# A nanobody against a C40 family peptidase

The binder covered a short helical stretch, the loops on either side of it, and the acidic tail of the target chain. That target was a C40 family peptidase from Methylococcaceae, and the binder was a 113-residue nanobody. Every structure and outcome here came from computation, not from an assay.

Target sequence: MLLVGCASTPPVPEVKRYPPVVTYALSLQGAPYRWGKASPEEGFDCSGFVQHVYAQQGIRIPRTVSEMAVALPQVSKSDLHAGDLVLFNTVRNKASHVGLYIQDRKFIHAPSSRAGKVQISSLENQYWRQRFIGVRRPNGLEE

Starting nanobody: DVQLVESGGGLVQPGGSLRLSCAASESISRLRFFAWYRQGPGEQRELVAVIFSRGKTNYADSVKGRFTISRDNAKNMVYLLMSNLRPEDTAVYYCNRNFRGPWGQGTQVTVSS

In silico complex, binder last:
Amino acid sequence: MLLVGCASTPPVPEVKRYPPVVTYALSLQGAPYRWGKASPEEGFDCSGFVQHVYAQQGIRIPRTVSEMAVALPQVSKSDLHAGDLVLFNTVRNKASHVGLYIQDRKFIHAPSSRAGKVQISSLENQYWRQRFIGVRRPNGLEE
Amino acid sequence: DVQLVESGGGLVQPGGSLRLSCAASESISRLRFFAWYRQGPGEQRELVAVIFSRGKTNYADSVKGRFTISRDNAKNMVYLLMSNLRPEDTAVYYCNRNFRGPWGQGTQVTVSS
Repeated sequence: MLLVGCASTPPVPEVKRYPPVVTYALSLQGAPYRWGKASPEEGFDCSGFVQHVYAQQGIRIPRTVSEMAVALPQVSKSDLHAGDLVLFNTVRNKASHVGLYIQDRKFIHAPSSRAGKVQISSLENQYWRQRFIGVRRPNGLEE
Repeated sequence: DVQLVESGGGLVQPGGSLRLSCAASESISRLRFFAWYRQGPGEQRELVAVIFSRGKTNYADSVKGRFTISRDNAKNMVYLLMSNLRPEDTAVYYCNRNFRGPWGQGTQVTVSS
């Protein structure tokens, strides 16, 4: 007997090809959160995670979220693309957290020592939605 | 490698102005990004201003409205015009293109209190 609940699961669509920066970021899911760290061997804080991911693509970005907010090209929320950095205010009134946008309102990040590891979260989640402050698009330093 | 050499620092009174220069050893027309950093006595180096290849700029809150970064690709120069200077602006100023060292010698700005 075929269960109707099983049949309600849609066919898995063909996997969409992500830019290499996103593919690499996804390969790091589960890596431990470590404040002040920026490598797979030691773990990652939020800005260290995205800095490492972009460094593997040959793209340098600053180490801290506050520098990223100033130094990286701004993009409107309506123009979000895979690989963009999403910035949040989780501490007072300044940029203090960062993740890497994937698709479908989801981003990957190293969120905190409490969460413990690199994981995927949603921009539609009330906590992140309320704290969202902007988008940045890293570029290469040369043309 | 592009070498960057800072100049134009000096002693000024509060409220005064200075223009810093950053001379590049090679063409900068294909370089997308330049920044000015500063490091005050006993402080960590901080980012103060950035400019992109198409001229768009951004600033740290502490200097917004007082400092202006610019670039002249024909002369291979990047500038920082500092206005309404305050004692807190006293620092060694560094030009940079990649967010990290090696850093140049920088140029000292001293704003007398």

Numbering runs sequentially along each chain, not by an antibody scheme. At the start, the binder's framework and second binding loop (CDR2) lay against target Glu67, Val70, Ala71 and Pro73. CDR3 reached from target Arg60 across to Leu141, and CDR1 met the tail at Gly140 to Glu142. Each step mutated the best design so far and was compared with it.

## The three loops and the rim around Arg60

In step 1, Leu31Phe, Phe33Val, Asn98Ser and Arg100Thr together left the nanobody a stronger predicted binder, and all four were kept. In CDR1, Phe31 packed on target Glu142, which leucine had only grazed, and binder Arg30 gained a salt bridge to that glutamate. Val33 gave up most of the phenylalanine's contact with target Ala71 and Leu141. In CDR3, Ser98 added a hydrogen bond to target Arg60, Thr100 removed a positive charge beside it, and Phe99 stopped packing on it. Less repulsion may have helped, but no single mutation could be credited.

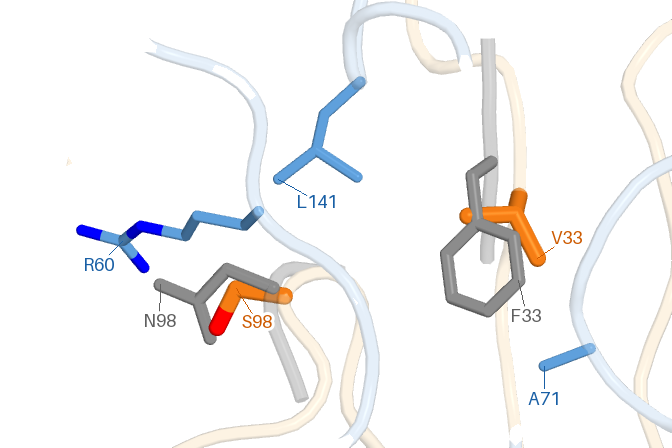
Asn98Ser and Phe33Val near target Arg60, Ala71 and Leu141, with old side chains gray, new ones orange and target residues blue. Here and below, any dashes link polar atoms that lie close in one sampled model; a bond that most other predictions lack is treated as absent in the text.

With Arg54Lys and Tyr59Gln in step 2, predicted binding went up, and both were carried forward. In CDR2, position 54 had no steady target contact before or after, and position 59 only brushed target Val70 either way. The contacts did not explain the gain.

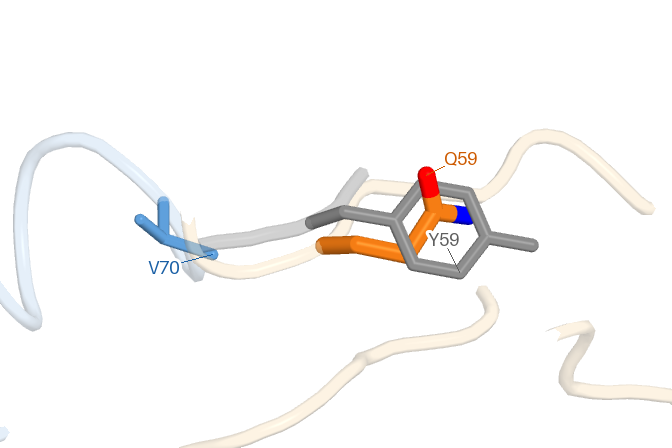
Tyr59Gln beside target Val70.

Step 3, Ser98Ala, was classed as neutral for predicted affinity, so serine stayed. Alanine still packed on target Arg60 but lost the hydrogen bond, which suggested that this bond contributed little.

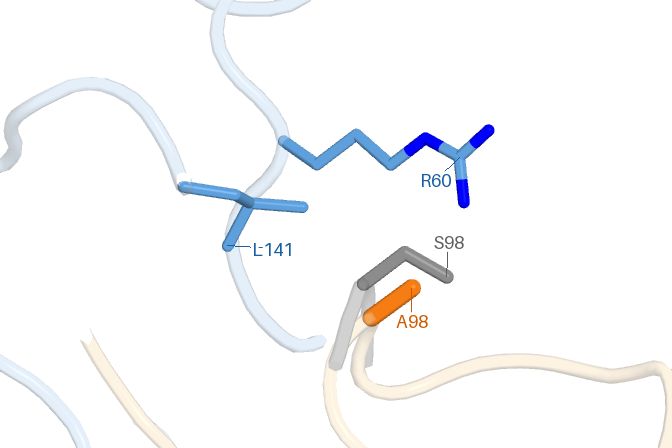
Ser98Ala with target Arg60 and Leu141.

The Thr100Gly mutant of step 4 was expected to bind more avidly and became the best design so far. Threonine had made only glancing contact with target Gln51 and Arg60, and glycine made no steady contact. Next door, binder Phe99 gained packing on target Leu141, perhaps because a more flexible loop let the ring settle.

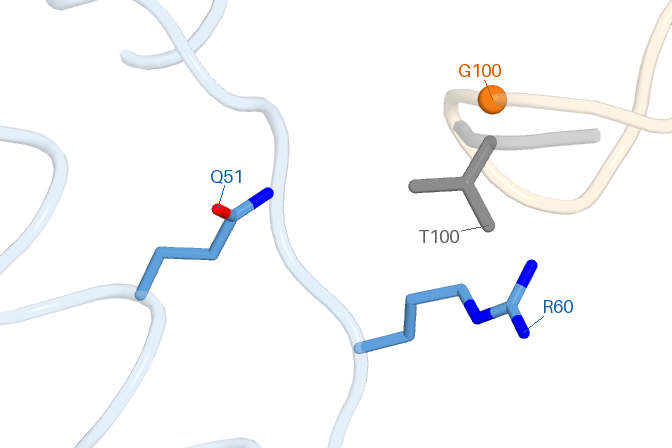
Thr100Gly near target Gln51 and Arg60.

## CDR2, CDR1 and the acidic tail

Step 5 paired Phe52Pro with Ser53Pro and was flagged as probably far looser, so it was dropped. Binder Phe52 had packed on target Ala71, Leu72 and Pro73, while Ser53 had hydrogen-bonded to target Glu143. The variant could not be placed reliably on the target, leaving no new contacts to read.

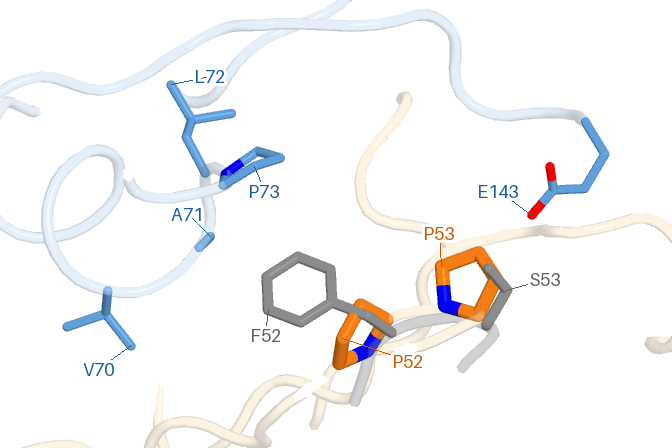
Phe52Pro and Ser53Pro, with the variant laid onto the earlier design's pose, near target Ala71, Leu72, Pro73 and Glu143.

In step 6, Arg30Lys left the nanobody a weaker predicted binder and was not kept. Lysine preserved the backbone hydrogen bond with target Glu143 but lost the salt bridge to Glu142, and binder Arg32 lost its own bridge to Glu143. Charge alone seemed insufficient: arginine's longer reach and broad guanidinium group probably suited this glutamate better.

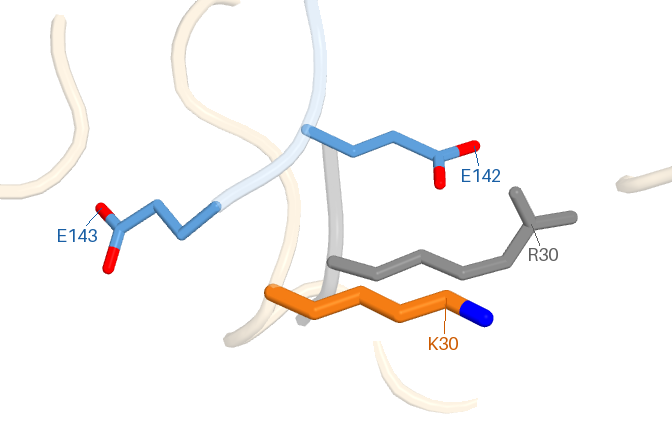
Arg30Lys with target Glu142 and Glu143.

With Ser53Pro alone in step 7, predicted binding went down sharply, and the mutation was discarded. Serine had bonded to target Glu143, whereas the mutant had no dependable pose. Proline lacks both a hydroxyl and a backbone NH and also restricts the backbone, so either lost bonding or a distorted loop could have been responsible.

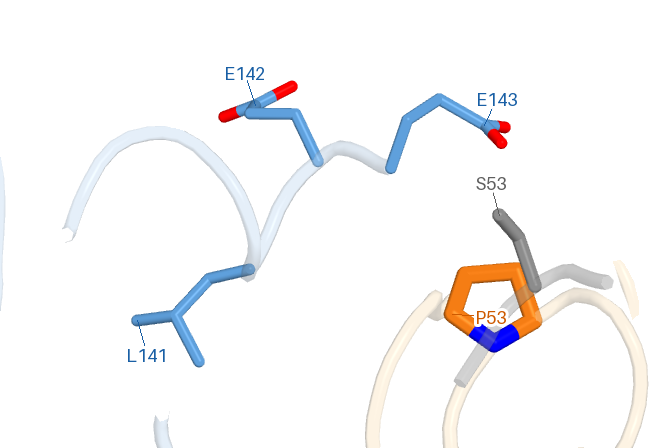
Ser53Pro near target Leu141, Glu142 and Glu143.

Step 8, Phe52Tyr, was classed as strongly reducing predicted affinity and was set aside. Tyrosine gained a hydrogen bond to the backbone of target Ala71 and packed on Ala71, Pro73 and Asn139, but no longer on Leu72. Meanwhile, binder Arg30 and Phe31 lost their hold on the tail. Accommodating the hydroxyl may have pulled CDR1 out of place, at a cost greater than one new bond could repay.

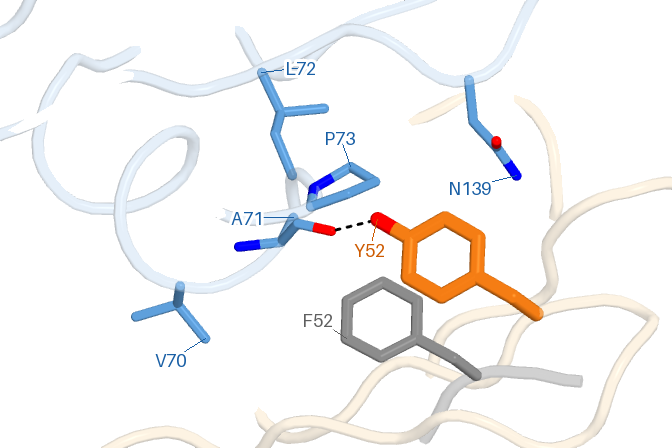
Phe52Tyr among target Val70, Ala71, Leu72, Pro73 and Asn139.

The Arg30Lys and Ser53Pro mutant of step 9 was expected to bind far less avidly and was rejected. Both original residues had held the target's terminal glutamates, and the mutant's placement was uncertain. This resembled the result for Ser53Pro alone.

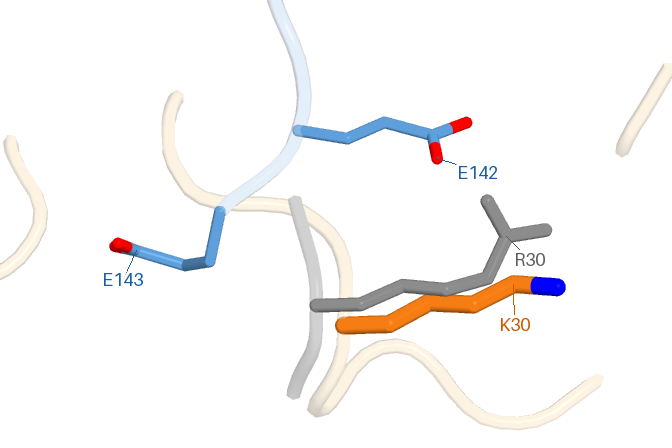
Arg30Lys, with the variant laid onto the earlier design's pose, beside target Glu142 and Glu143.

## The edges at Arg60 and Glu142

In step 10, Gly101Lys was flagged as probably tighter and joined the best design so far. This CDR3 position made a backbone hydrogen bond to target Arg60 both before and after. Lysine added no contact that accounted for the improvement.

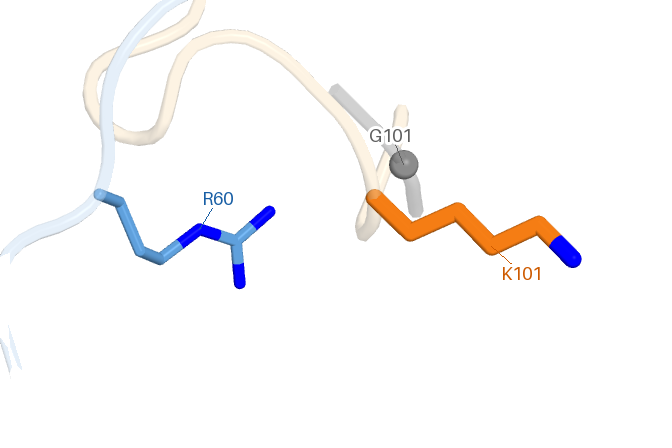
Gly101Lys beside target Arg60.

In step 11, Arg30Lys with Phe31Gly left the nanobody a much weaker predicted binder, and neither was kept. Lys30 had no steady contact, and Gly31 barely reached target Glu142, where the ring had packed. Binder Arg32 gained a salt bridge to Glu142 but lost its bonds to the tail's backbone and its packing on Asn139. Binder Val33 and Phe52 picked up target Leu141, evidently without compensating. The drop exceeded that for Arg30Lys alone, hinting that Phe31 helped support CDR1, although the parent designs differed at position 101.

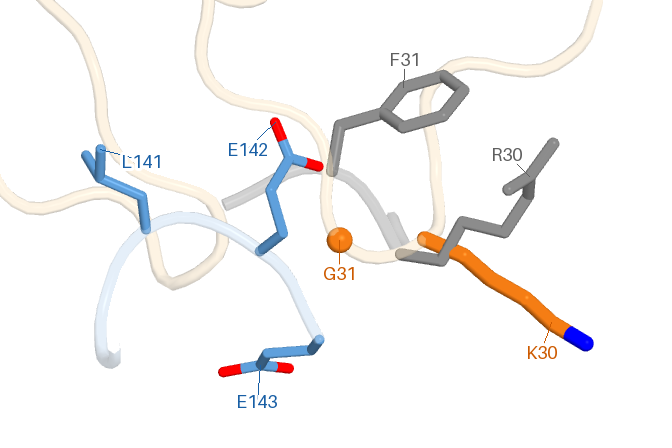
Arg30Lys and Phe31Gly with target Leu141, Glu142 and Glu143.

## CDR2 and the patch from Ala71 to Pro73

With Phe52Tyr, Thr57Ala, Gln59Tyr and Ser98Gly in step 12, predicted binding fell steeply, and the set was dropped. Tyr52 again bonded to the backbone of target Ala71, now packing on Pro73 and Leu141. Position 57 still had no steady contact, position 59 still skimmed Val70, and Gly98 lost the backbone hydrogen bond to Arg60. The pose shifted, bringing binder Arg97 near the like charge of target Arg60, and binder Arg30 and Phe31 let go of the tail. New contacts from binder Asn58 and Phe99 did not offset this. The pattern echoed step 8, though the other mutations could have contributed.

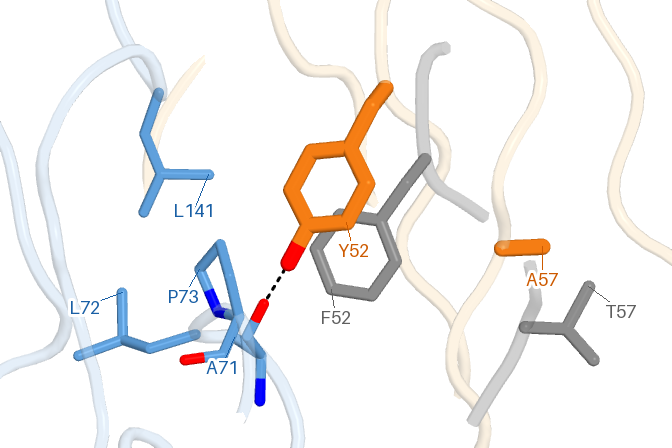
Phe52Tyr and Thr57Ala with target Ala71, Leu72, Pro73 and Leu141.

Step 13 tried Ser53Pro again, now with Lys101 present; it was classed as strongly reducing predicted affinity and discarded. As before, serine's bond to target Glu143 gave way to a complex with no trustworthy pose.

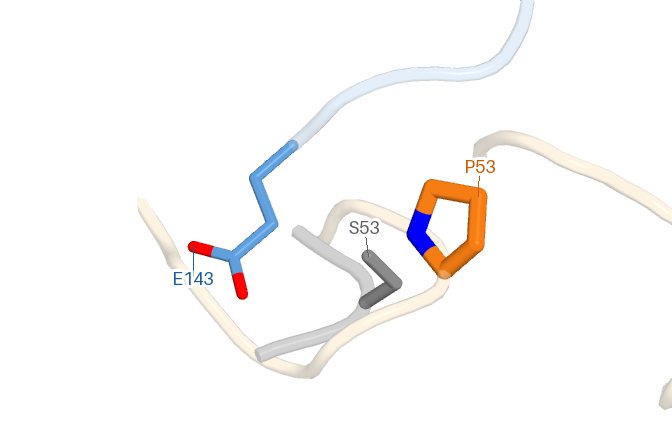
Ser53Pro beside target Glu143.

The Phe52Pro and Ser53Pro mutant, revisited in step 14, was expected to bind far less avidly and was not adopted. This time the binder took a shifted pose in which neither proline steadily touched the target. The packing on target Ala71 to Pro73 and the bond to Glu143 were gone, as were the tail contacts of binder Arg30 and Phe31.

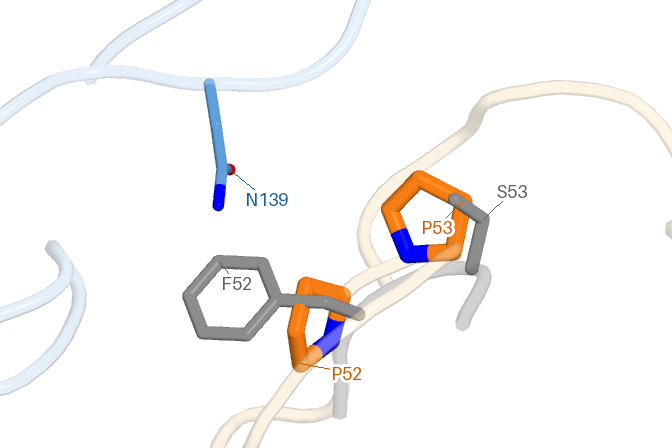
Phe52Pro and Ser53Pro, with the old binder laid onto the new pose, near target Asn139.

In step 15, Phe52Pro alone was flagged as probably far looser, so phenylalanine stayed. Proline made no lasting contact where the ring had covered target Ala71, Leu72 and Pro73. Binder Leu47 also came off Ala71, and Ser98 lost its backbone bond to Arg60. Taken with the tyrosine result, this suggested that the site needed a large, wholly nonpolar side chain.

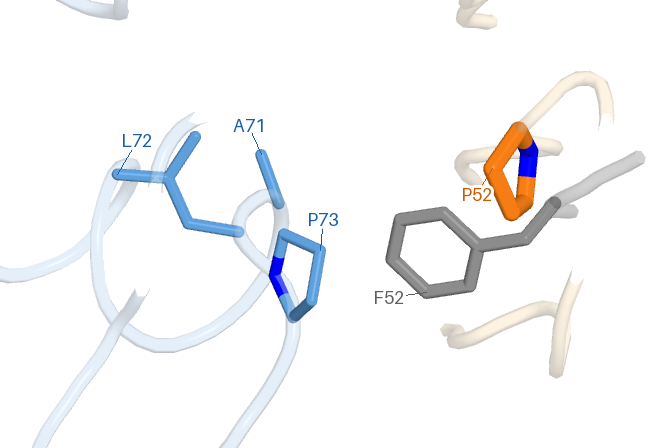
Phe52Pro with target Ala71, Leu72 and Pro73.

## The whole interface

The best design overall came from step 10 and carried Leu31Phe, Phe33Val, Arg54Lys, Tyr59Gln, Asn98Ser, Thr100Gly and Gly101Lys. It was predicted to bind far better than the starting nanobody, through a confidently modelled interface.

Final nanobody: DVQLVESGGGLVQPGGSLRLSCAASESISRFRVFAWYRQGPGEQRELVAVIFSKGKTNQADSVKGRFTISRDNAKNMVYLLMSNLRPEDTAVYYCNRSFGKPWGQGTQVTVSS

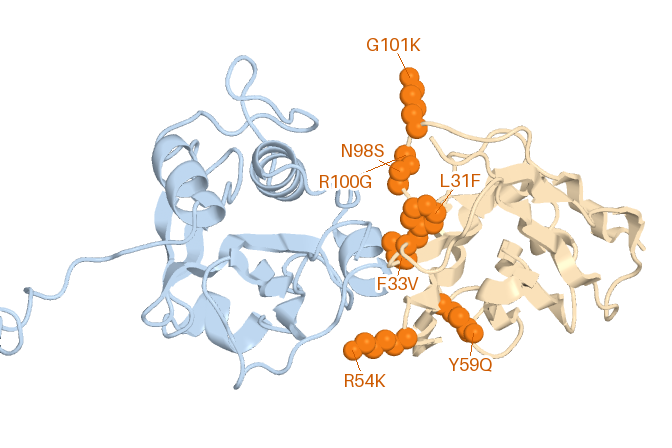
The final complex, with the target pale blue, the binder pale orange and side chains that differ from the start as orange spheres.

The predictions favored a nonpolar center, with binder Phe52 on target Ala71, Leu72 and Pro73. Binder Leu47, Val50 and Phe99 also converged on Ala71, while Tyr37 and Asn58 hydrogen-bonded to target Glu67 and Val70, though these five positions were never varied.

At the acidic tail, the favored design offered arginines and a hydroxyl. Binder Arg30 and Arg97 bridged to target Glu142, Phe31 packed against it, and Arg32 and Ser53 held Glu143. Near target Arg60, the predictions favored backbone hydrogen bonds, tolerated serine or alanine at binder position 98, and preferred glycine to threonine at 100 and lysine to glycine at 101.

They argued against proline at binder position 52 or 53, tyrosine at 52, and lysine at 30, especially alongside glycine at 31. Above all, they favored designs that held the nonpolar patch and the acidic tail at the same time.